The target is a WXG100 family type VII secretion target from Streptomyces.

Target sequence: MASRSFTLNEFRIELDRLHDTIGTVGGCTAAIEADIAAVKEAFRLAEAVWQSPSSATFSGLQREFSDHMDTLVTLLHEMKRRMKAAYDMYHEVETKNTKNFHK

Starting minibinder sequence: DEEIKRELVDILREELSEYLEELREARSSPENILRLLNTPDAPEAERREKLSEIDRYDGELEEKVSKISDSAERIISILERLIEILESS

The two are predicted to dock like this:
């Protein structure tokens, strides 16, 4: 039990770090989403007052920015989802291993 | 006026280009973490090693996201300056 408890405790520590990482990713995602909204609003305001042929180039830059930011946010949401699923599965497997050791 | 507007758009284009490169680099960490997470039934020692590797990539991701947020702030600052010039002319 002591050796297996030590090994299980070490795995639990790393699993707790995975759980903390999920939280950090969530915070980072929320910060990026706020930045996207602020940048999009700034682009909208600048575009509304821009009255020259170069406004099409300006709009192109806005679209390129938005598309790439949306791609990163999508990837971060997928990563968070998969990390949570992995956390749940690892936790379930660890619970079964603990029960087996007691038997 | 037009020269100042052109200069600010050029700077914005440069900041956007740098931002996109930082974004490309930042995507590698999530992709590596996702690859490590695909074997939940592995032996305990293997799972422990993979989770330890994820901790390293987590530190890299945080640093890359911080740089991305700094770049976003610079882009917003440039756009705000451009709005000031356009509204005062």
């Amino acid at each position: 039990m002591a050796s297996r408890s030590f090994t299980l405790n070490e795995f639990r520590i790393e699993l707790d770090r995975l759980h903390d990482t999920i939280g950090t990713v969530g915070g980072c995602t929320a910060a990026i989403e706020a930045d996207i909204a602020a940048v999009k609003e700034a682009f909208r305001l600048a575009e509304a007052v821009w009255q020259s042929p170069s406004s099409a180039t300006f709009s192109g830059l806005q679209r390129e920015f938005s598309d790439h930011m949306d791609t990163l946010v999508t990837l971060l949401h997928e990563m968070k989802r998969r990390m949570k699923a992995a956390y749940d599965m690892y936790h379930e497997v660890e619970t079964k291993n603990t029960k087996n050791f007691h038997k | 006026d037009e020269e100042i507007k052109r200069e600010l758009v050029d700077i914005l284009r440069e900041e956007l280009s740098e931002y996109l490169e930082e974004l490309r680099e930042a995507r590698s960490s999530p992709e590596n973490i996702l690859r490590l997470l695909n074997t939940p039934d592995a032996p305990e020692a293997e799972r422990r090693e993979k989770l330890s590797e994820i901790d390293r990539y987590d530190g890299e991701l945080e640093e890359k996201v911080s740089k991305i947020s700094d770049s976003a702030e610079r882009i917003i600052s440039i756009l705000e300056r451009l709005i000031e010039i356009l509204e005062s002319s």

All structures and binding outcomes described here are computed predictions, not measurements.

Step 1 applies p.Leu23Asp + p.Ile75Phe to the binder, and predicted binding improves greatly. In helix 1, Leu23 rests against target His68 and Leu72, which Asp23 only grazes. In helix 2, Phe75 keeps the contact with target Phe65 and also reaches Phe43. A better-filled aromatic patch may explain the gain, although neither mutation is tested alone. Both are carried forward.

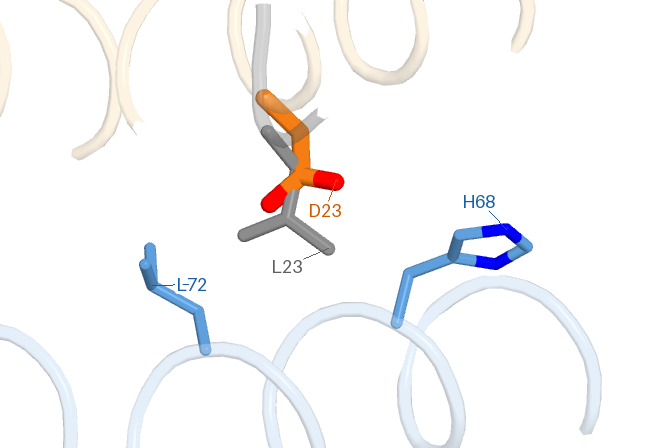
p.Leu23Asp beside target His68 and Leu72, with the old side chain gray, the new one orange and target residues blue. In every panel, a dashed line is a polar contact in that particular model; the discussion ignores those that don't recur across predictions.

In step 2, p.Leu12Trp + p.Leu79Tyr appears to impair predicted binding severely. Leu12 in helix 1 originally meets target Leu61, and Leu79 in helix 2 meets target Ala42 and Phe43. The variant cannot be placed reliably on the target, perhaps because one or both rings crowd the interface.

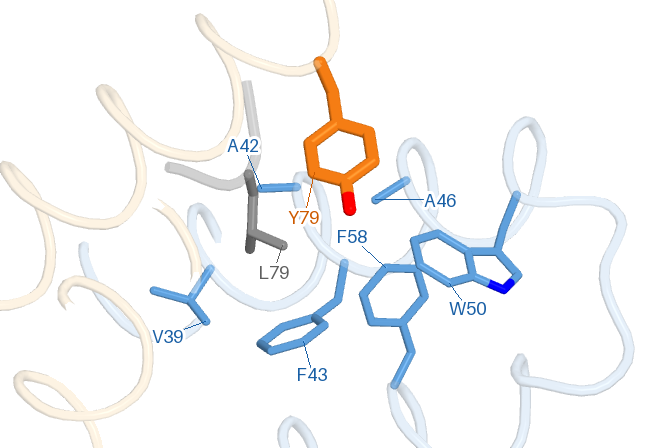
p.Leu79Tyr, overlaid on the earlier pose, near target Ala42, Phe43 and Phe58.

With p.Arg27Ile + p.Leu79Ala in step 3, the binder is expected to bind far less strongly. Arg27 in helix 1 hydrogen-bonds to the backbone of target His68 and lies against Thr71 and Leu75. Isoleucine cannot make that bond, and alanine offers little surface to target Ala42 and Phe43. No dependable pose emerges, and this step cannot separate the two effects.

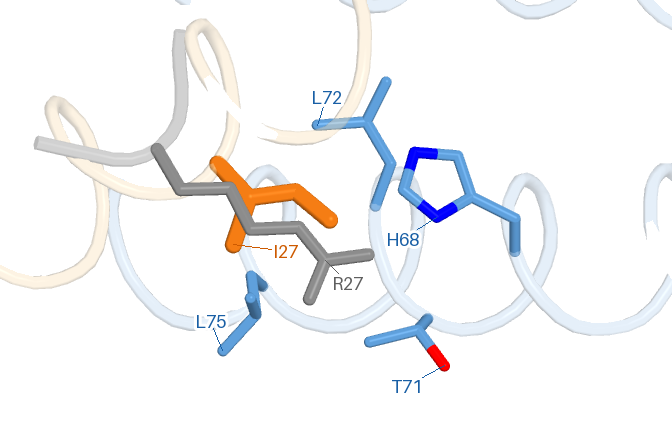
p.Arg27Ile near target His68, Thr71, Leu72 and Leu75.

Step 4 tests p.Arg27Ile alone, which reads as a large loss for predicted binding. The pose is again uncertain, so this mutation is enough to unsettle the best design so far. Arginine's bond to target His68 may matter in this background, while the effect of binder Ala79 remains unresolved.

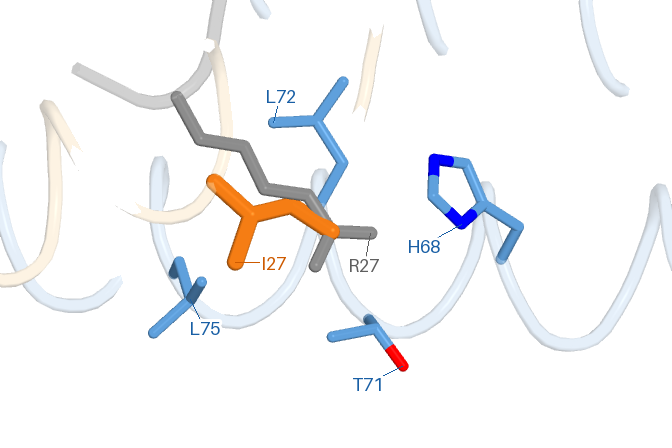
p.Arg27Ile with target His68, Thr71, Leu72 and Leu75.

In step 5, p.Pro30Tyr is predicted to come out far behind the best design so far. Pro30 in helix 1 sits against target Leu75, Leu76 and Met79. Tyrosine exchanges Leu76 for Leu72, and binder Asp58 gains a hydrogen bond to target Thr24. Compact proline probably fits this hydrophobic patch better.

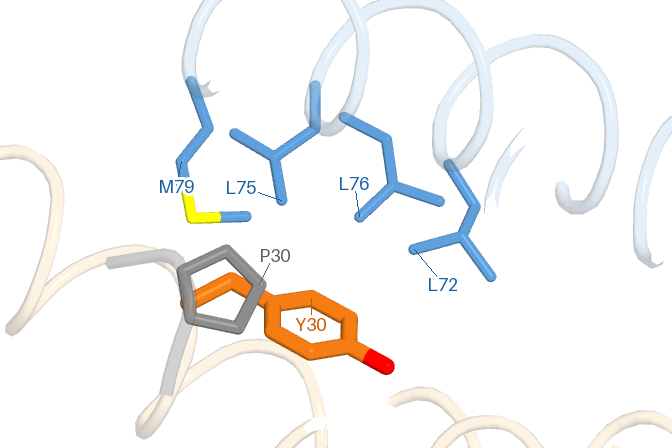
p.Pro30Tyr among target Leu72, Leu75, Leu76 and Met79.

In step 6, p.Asp55Glu + p.Leu82Val, both in helix 2, enhances predicted affinity. The longer Glu55 preserves the salt bridge to target Arg17, while Val82 keeps target Trp50 but gives up Phe58. Elsewhere, binder Lys5 gains a hydrogen bond to the Trp50 backbone, binder Leu8 and Arg13 reach target Trp50 and Leu61 respectively, and binder Arg48 leaves target Phe6. The smaller valine may let helix 1 settle closer, but either mutation could be responsible. Both are carried forward.

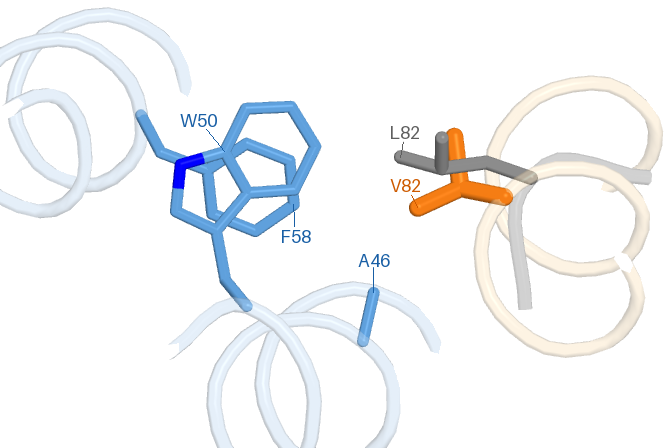
p.Leu82Val beside target Ala46, Trp50 and Phe58.

After p.Ile33Tyr in step 7, modelled binding deteriorates sharply. Ile33 in helix 1 touches target Met79 and Met83, whereas tyrosine retains only Met79. Binder Leu61 gains target Val25, but binder Asp41 and Arg47 lose target Tyr90 and Phe11 respectively. The bulky ring may push this end of the interface apart.

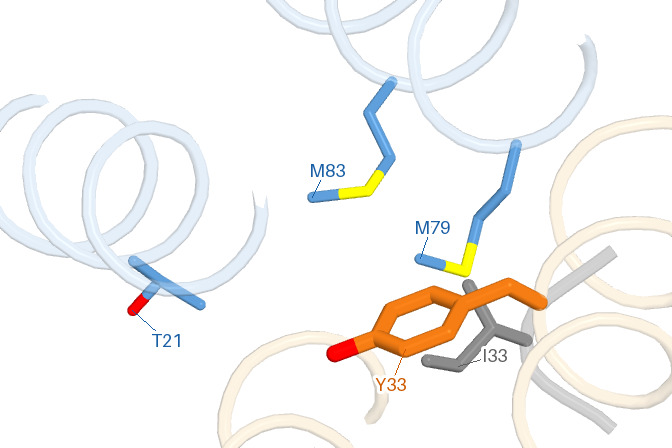
p.Ile33Tyr near target Thr21, Met79 and Met83.

In step 8, p.Leu34Tyr appears to weaken predicted binding greatly. Leu34 in helix 1 lies across target Glu78, Met79 and Arg82, but tyrosine finds no lasting partner. The binder shifts and loses other contacts, including the bond from its Leu37 backbone to target Arg82, suggesting that the ring fits poorly.

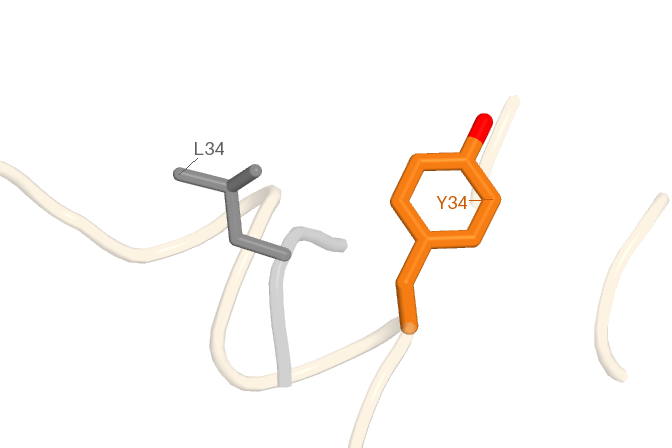
p.Leu34Tyr, with the old binder overlaid on the new pose.

With p.Ile33His + p.Ala72Asp in step 9, binding is expected to be much weaker. No reliable pose is found, so only the old contacts offer clues. Histidine would bring polarity to target Met79 and Met83, while Asp72 in helix 2 would face the like charge of target Asp35. Either could be costly.

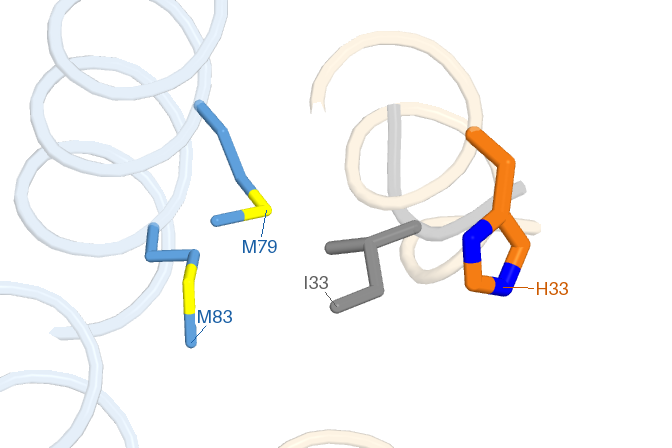
p.Ile33His, overlaid on the earlier pose, beside target Met79 and Met83.

Step 10, p.Asp23Leu + p.Glu62Val, amounts to a large loss for computed binding. The restored Leu23 reaches target Met69, where aspartate only brushes His68 and Leu72. In helix 2, the shorter Val62 largely surrenders glutamate's contacts with target Thr24 and Cys28. Binder Arg27 also loses its bond to target His68. Added hydrophobicity does not help here, although the cost cannot be assigned to either mutation.

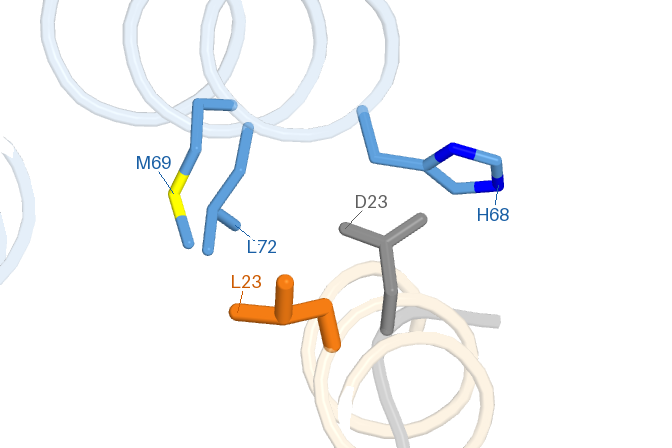
p.Asp23Leu near target His68, Met69 and Leu72.

In step 11, p.Leu37Tyr + p.Val65Ile is predicted to trail the best design so far by a wide margin. Leu37 in helix 1 adjoins target Arg82 and Met83, and Val65 in helix 2 adjoins target Cys28 and Ile32. Both replacements are larger, so crowding is plausible, but the variant's placement is too uncertain to show it.

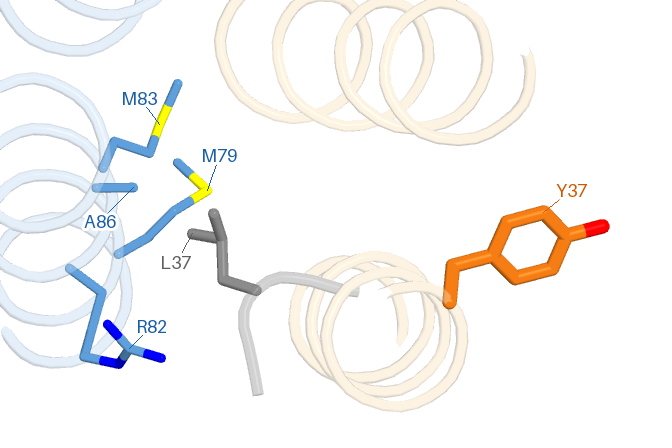
p.Leu37Tyr, overlaid on the earlier pose, near target Met79, Arg82, Met83 and Ala86.

In step 12, p.Lys5Leu + p.Asp23Glu greatly reduces predicted affinity. Lys5, early in helix 1, touches target Trp50 and Ser52 and donates a hydrogen bond to the Trp50 backbone, which leucine's side chain cannot do. Neither new residue holds a consistent contact. The binder moves, and its Leu8, Arg27 and Ile33 lose interactions, but the two mutations' roles remain entangled.

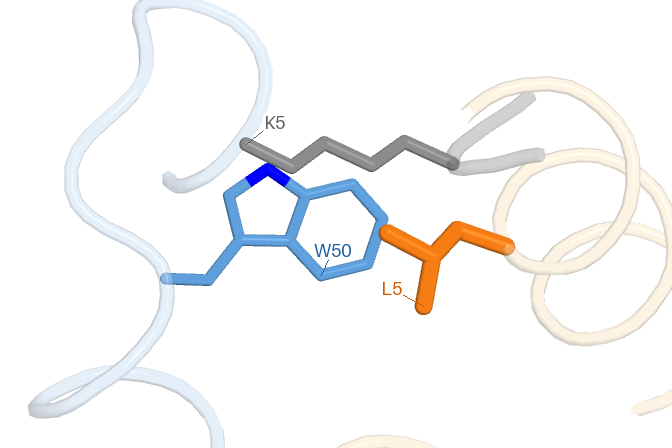
p.Lys5Leu beside target Trp50, with the old binder overlaid on the new pose.

Step 13 repeats p.Arg27Ile, now alongside Glu55 and Val82, and modelled binding deteriorates steeply. Isoleucine contacts target Leu72 and Leu75 but forfeits Thr71 and the His68 bond. Hydrogen bonds from binder Leu37 and Asp41 to target Arg82 and Tyr90 also disappear, suggesting that the disturbance spreads in this background.

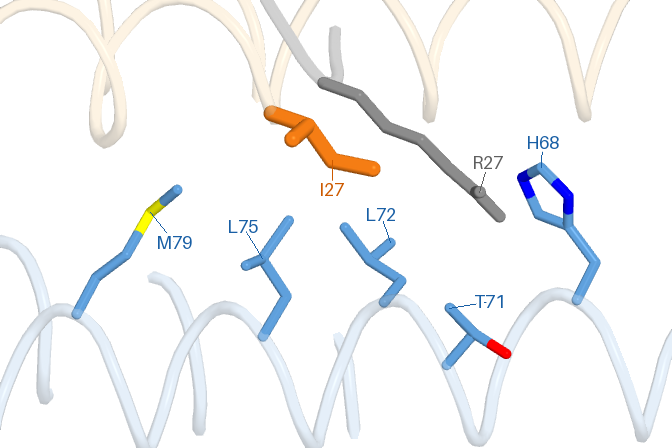
p.Arg27Ile among target His68, Thr71, Leu72, Leu75 and Met79.

In step 14, p.Leu16Phe appears to have little effect on predicted binding. Phe16 in helix 1 keeps leucine's contacts with target Glu64 and Phe65 and adds Leu61. The site seems to accommodate a ring without benefiting from it, and the mutation is not retained.

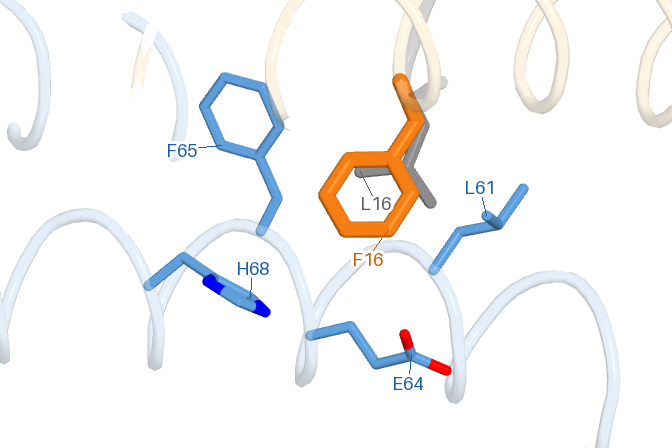
p.Leu16Phe near target Leu61, Glu64, Phe65 and His68.

With p.Asp58Val in step 15, the binder is expected to bind more strongly. Asp58 in helix 2 lies against target Thr21 and Thr24, and valine keeps both while adding Val25. A small hydrophobic side chain probably suits this methyl-rich surface better than a carboxylate, which is costly to remove from water. The mutation is carried forward.

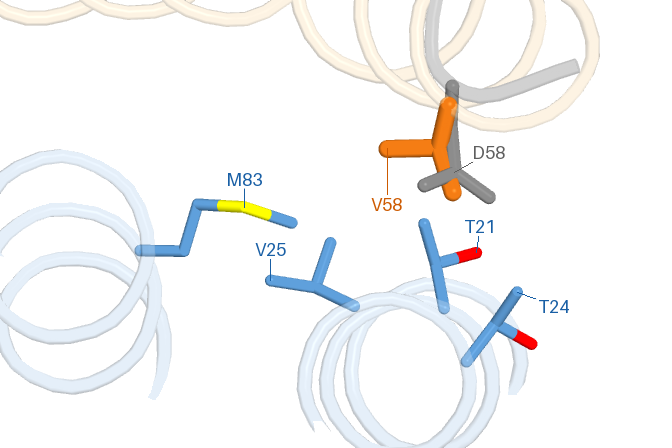
p.Asp58Val beside target Thr21, Thr24, Val25 and Met83.

Step 16, p.Arg48Glu + p.Leu86Val, makes little difference to computed binding. In helix 2, Arg48 only skims target Glu10, whereas Glu48 forms a salt bridge with target Arg17. At the helix's other end, Val86 keeps target Val49 but loses Trp50. A gain and a loss may cancel, or both may be minor. Neither mutation is kept.

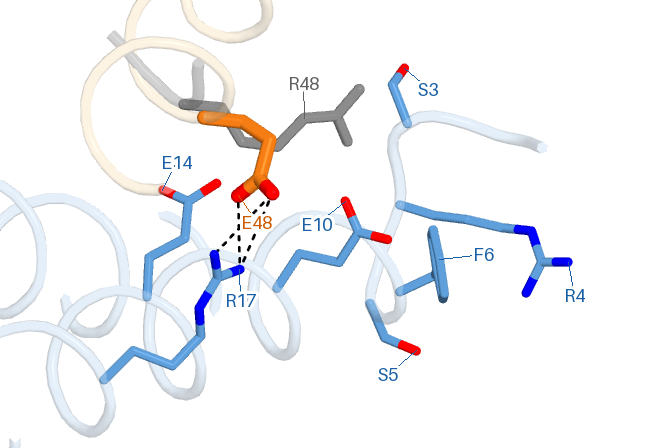
p.Arg48Glu near target Phe6, Glu10, Glu14 and Arg17.

In step 17, p.Arg27Ile is tested with Val58 present and is predicted to come out roughly level with the best design so far. Isoleucine keeps target Leu75 but again loses Thr71 and the His68 bond, while binder Asp23 gains contact with His68. Only Val58 distinguishes this background from that of step 13, so it may steady the complex enough to make arginine dispensable. Arg27 stays.

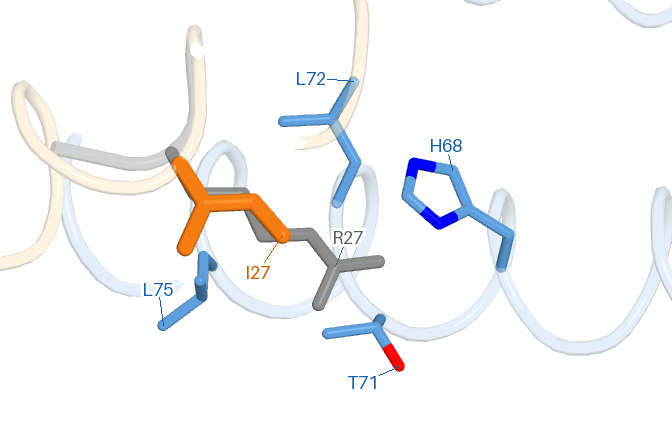
p.Arg27Ile beside target His68, Thr71, Leu72 and Leu75.

The best design overall comes from step 15 and carries p.Leu23Asp + p.Asp55Glu + p.Asp58Val + p.Ile75Phe + p.Leu82Val. Its interface is modelled with confidence, and its predicted binding is far better than that of the starting design.

Final sequence: DEEIKRELVDILREELSEYLEEDREARSSPENILRLLNTPDAPEAERREKLSEIERYVGELEEKVSKISDSAERFISILERVIEILESS

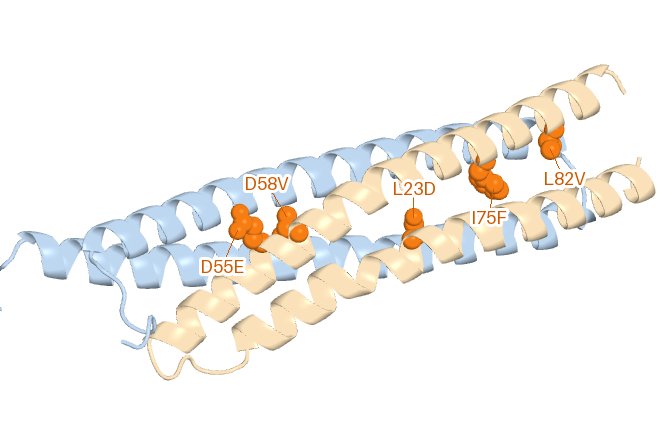
The final complex, with the target pale blue, the binder pale orange and side chains that differ from the start as orange spheres.

The predictions favor a binder whose two helices present closely fitted hydrophobic side chains to the target's helices. On helix 2, Val58 covers target Thr21, Thr24 and Val25 and is the only gain traced to a single mutation. Binder Phe75 and Leu79 share target Phe43, while binder Val82 and Leu86 meet target Trp50. On helix 1, Pro30, Ile33 and Leu34 surround target Met79, and position 16 accepts leucine or phenylalanine.

Among polar residues, the favored binder has an acid at position 55 for target Arg17, Lys5 for the backbone of target Trp50, and Asp23 and Glu62, although these are varied only in paired mutations. Binder Arg27, bonded to the backbone of target His68, matters greatly until Val58 is present.

The predictions argue most clearly against tyrosine at binder positions 30, 33 and 34. Paired mutations suggest, less firmly, avoiding extra bulk at positions 12, 37, 65 and 79, a polar residue at 33, and an acid at 72 opposite target Asp35.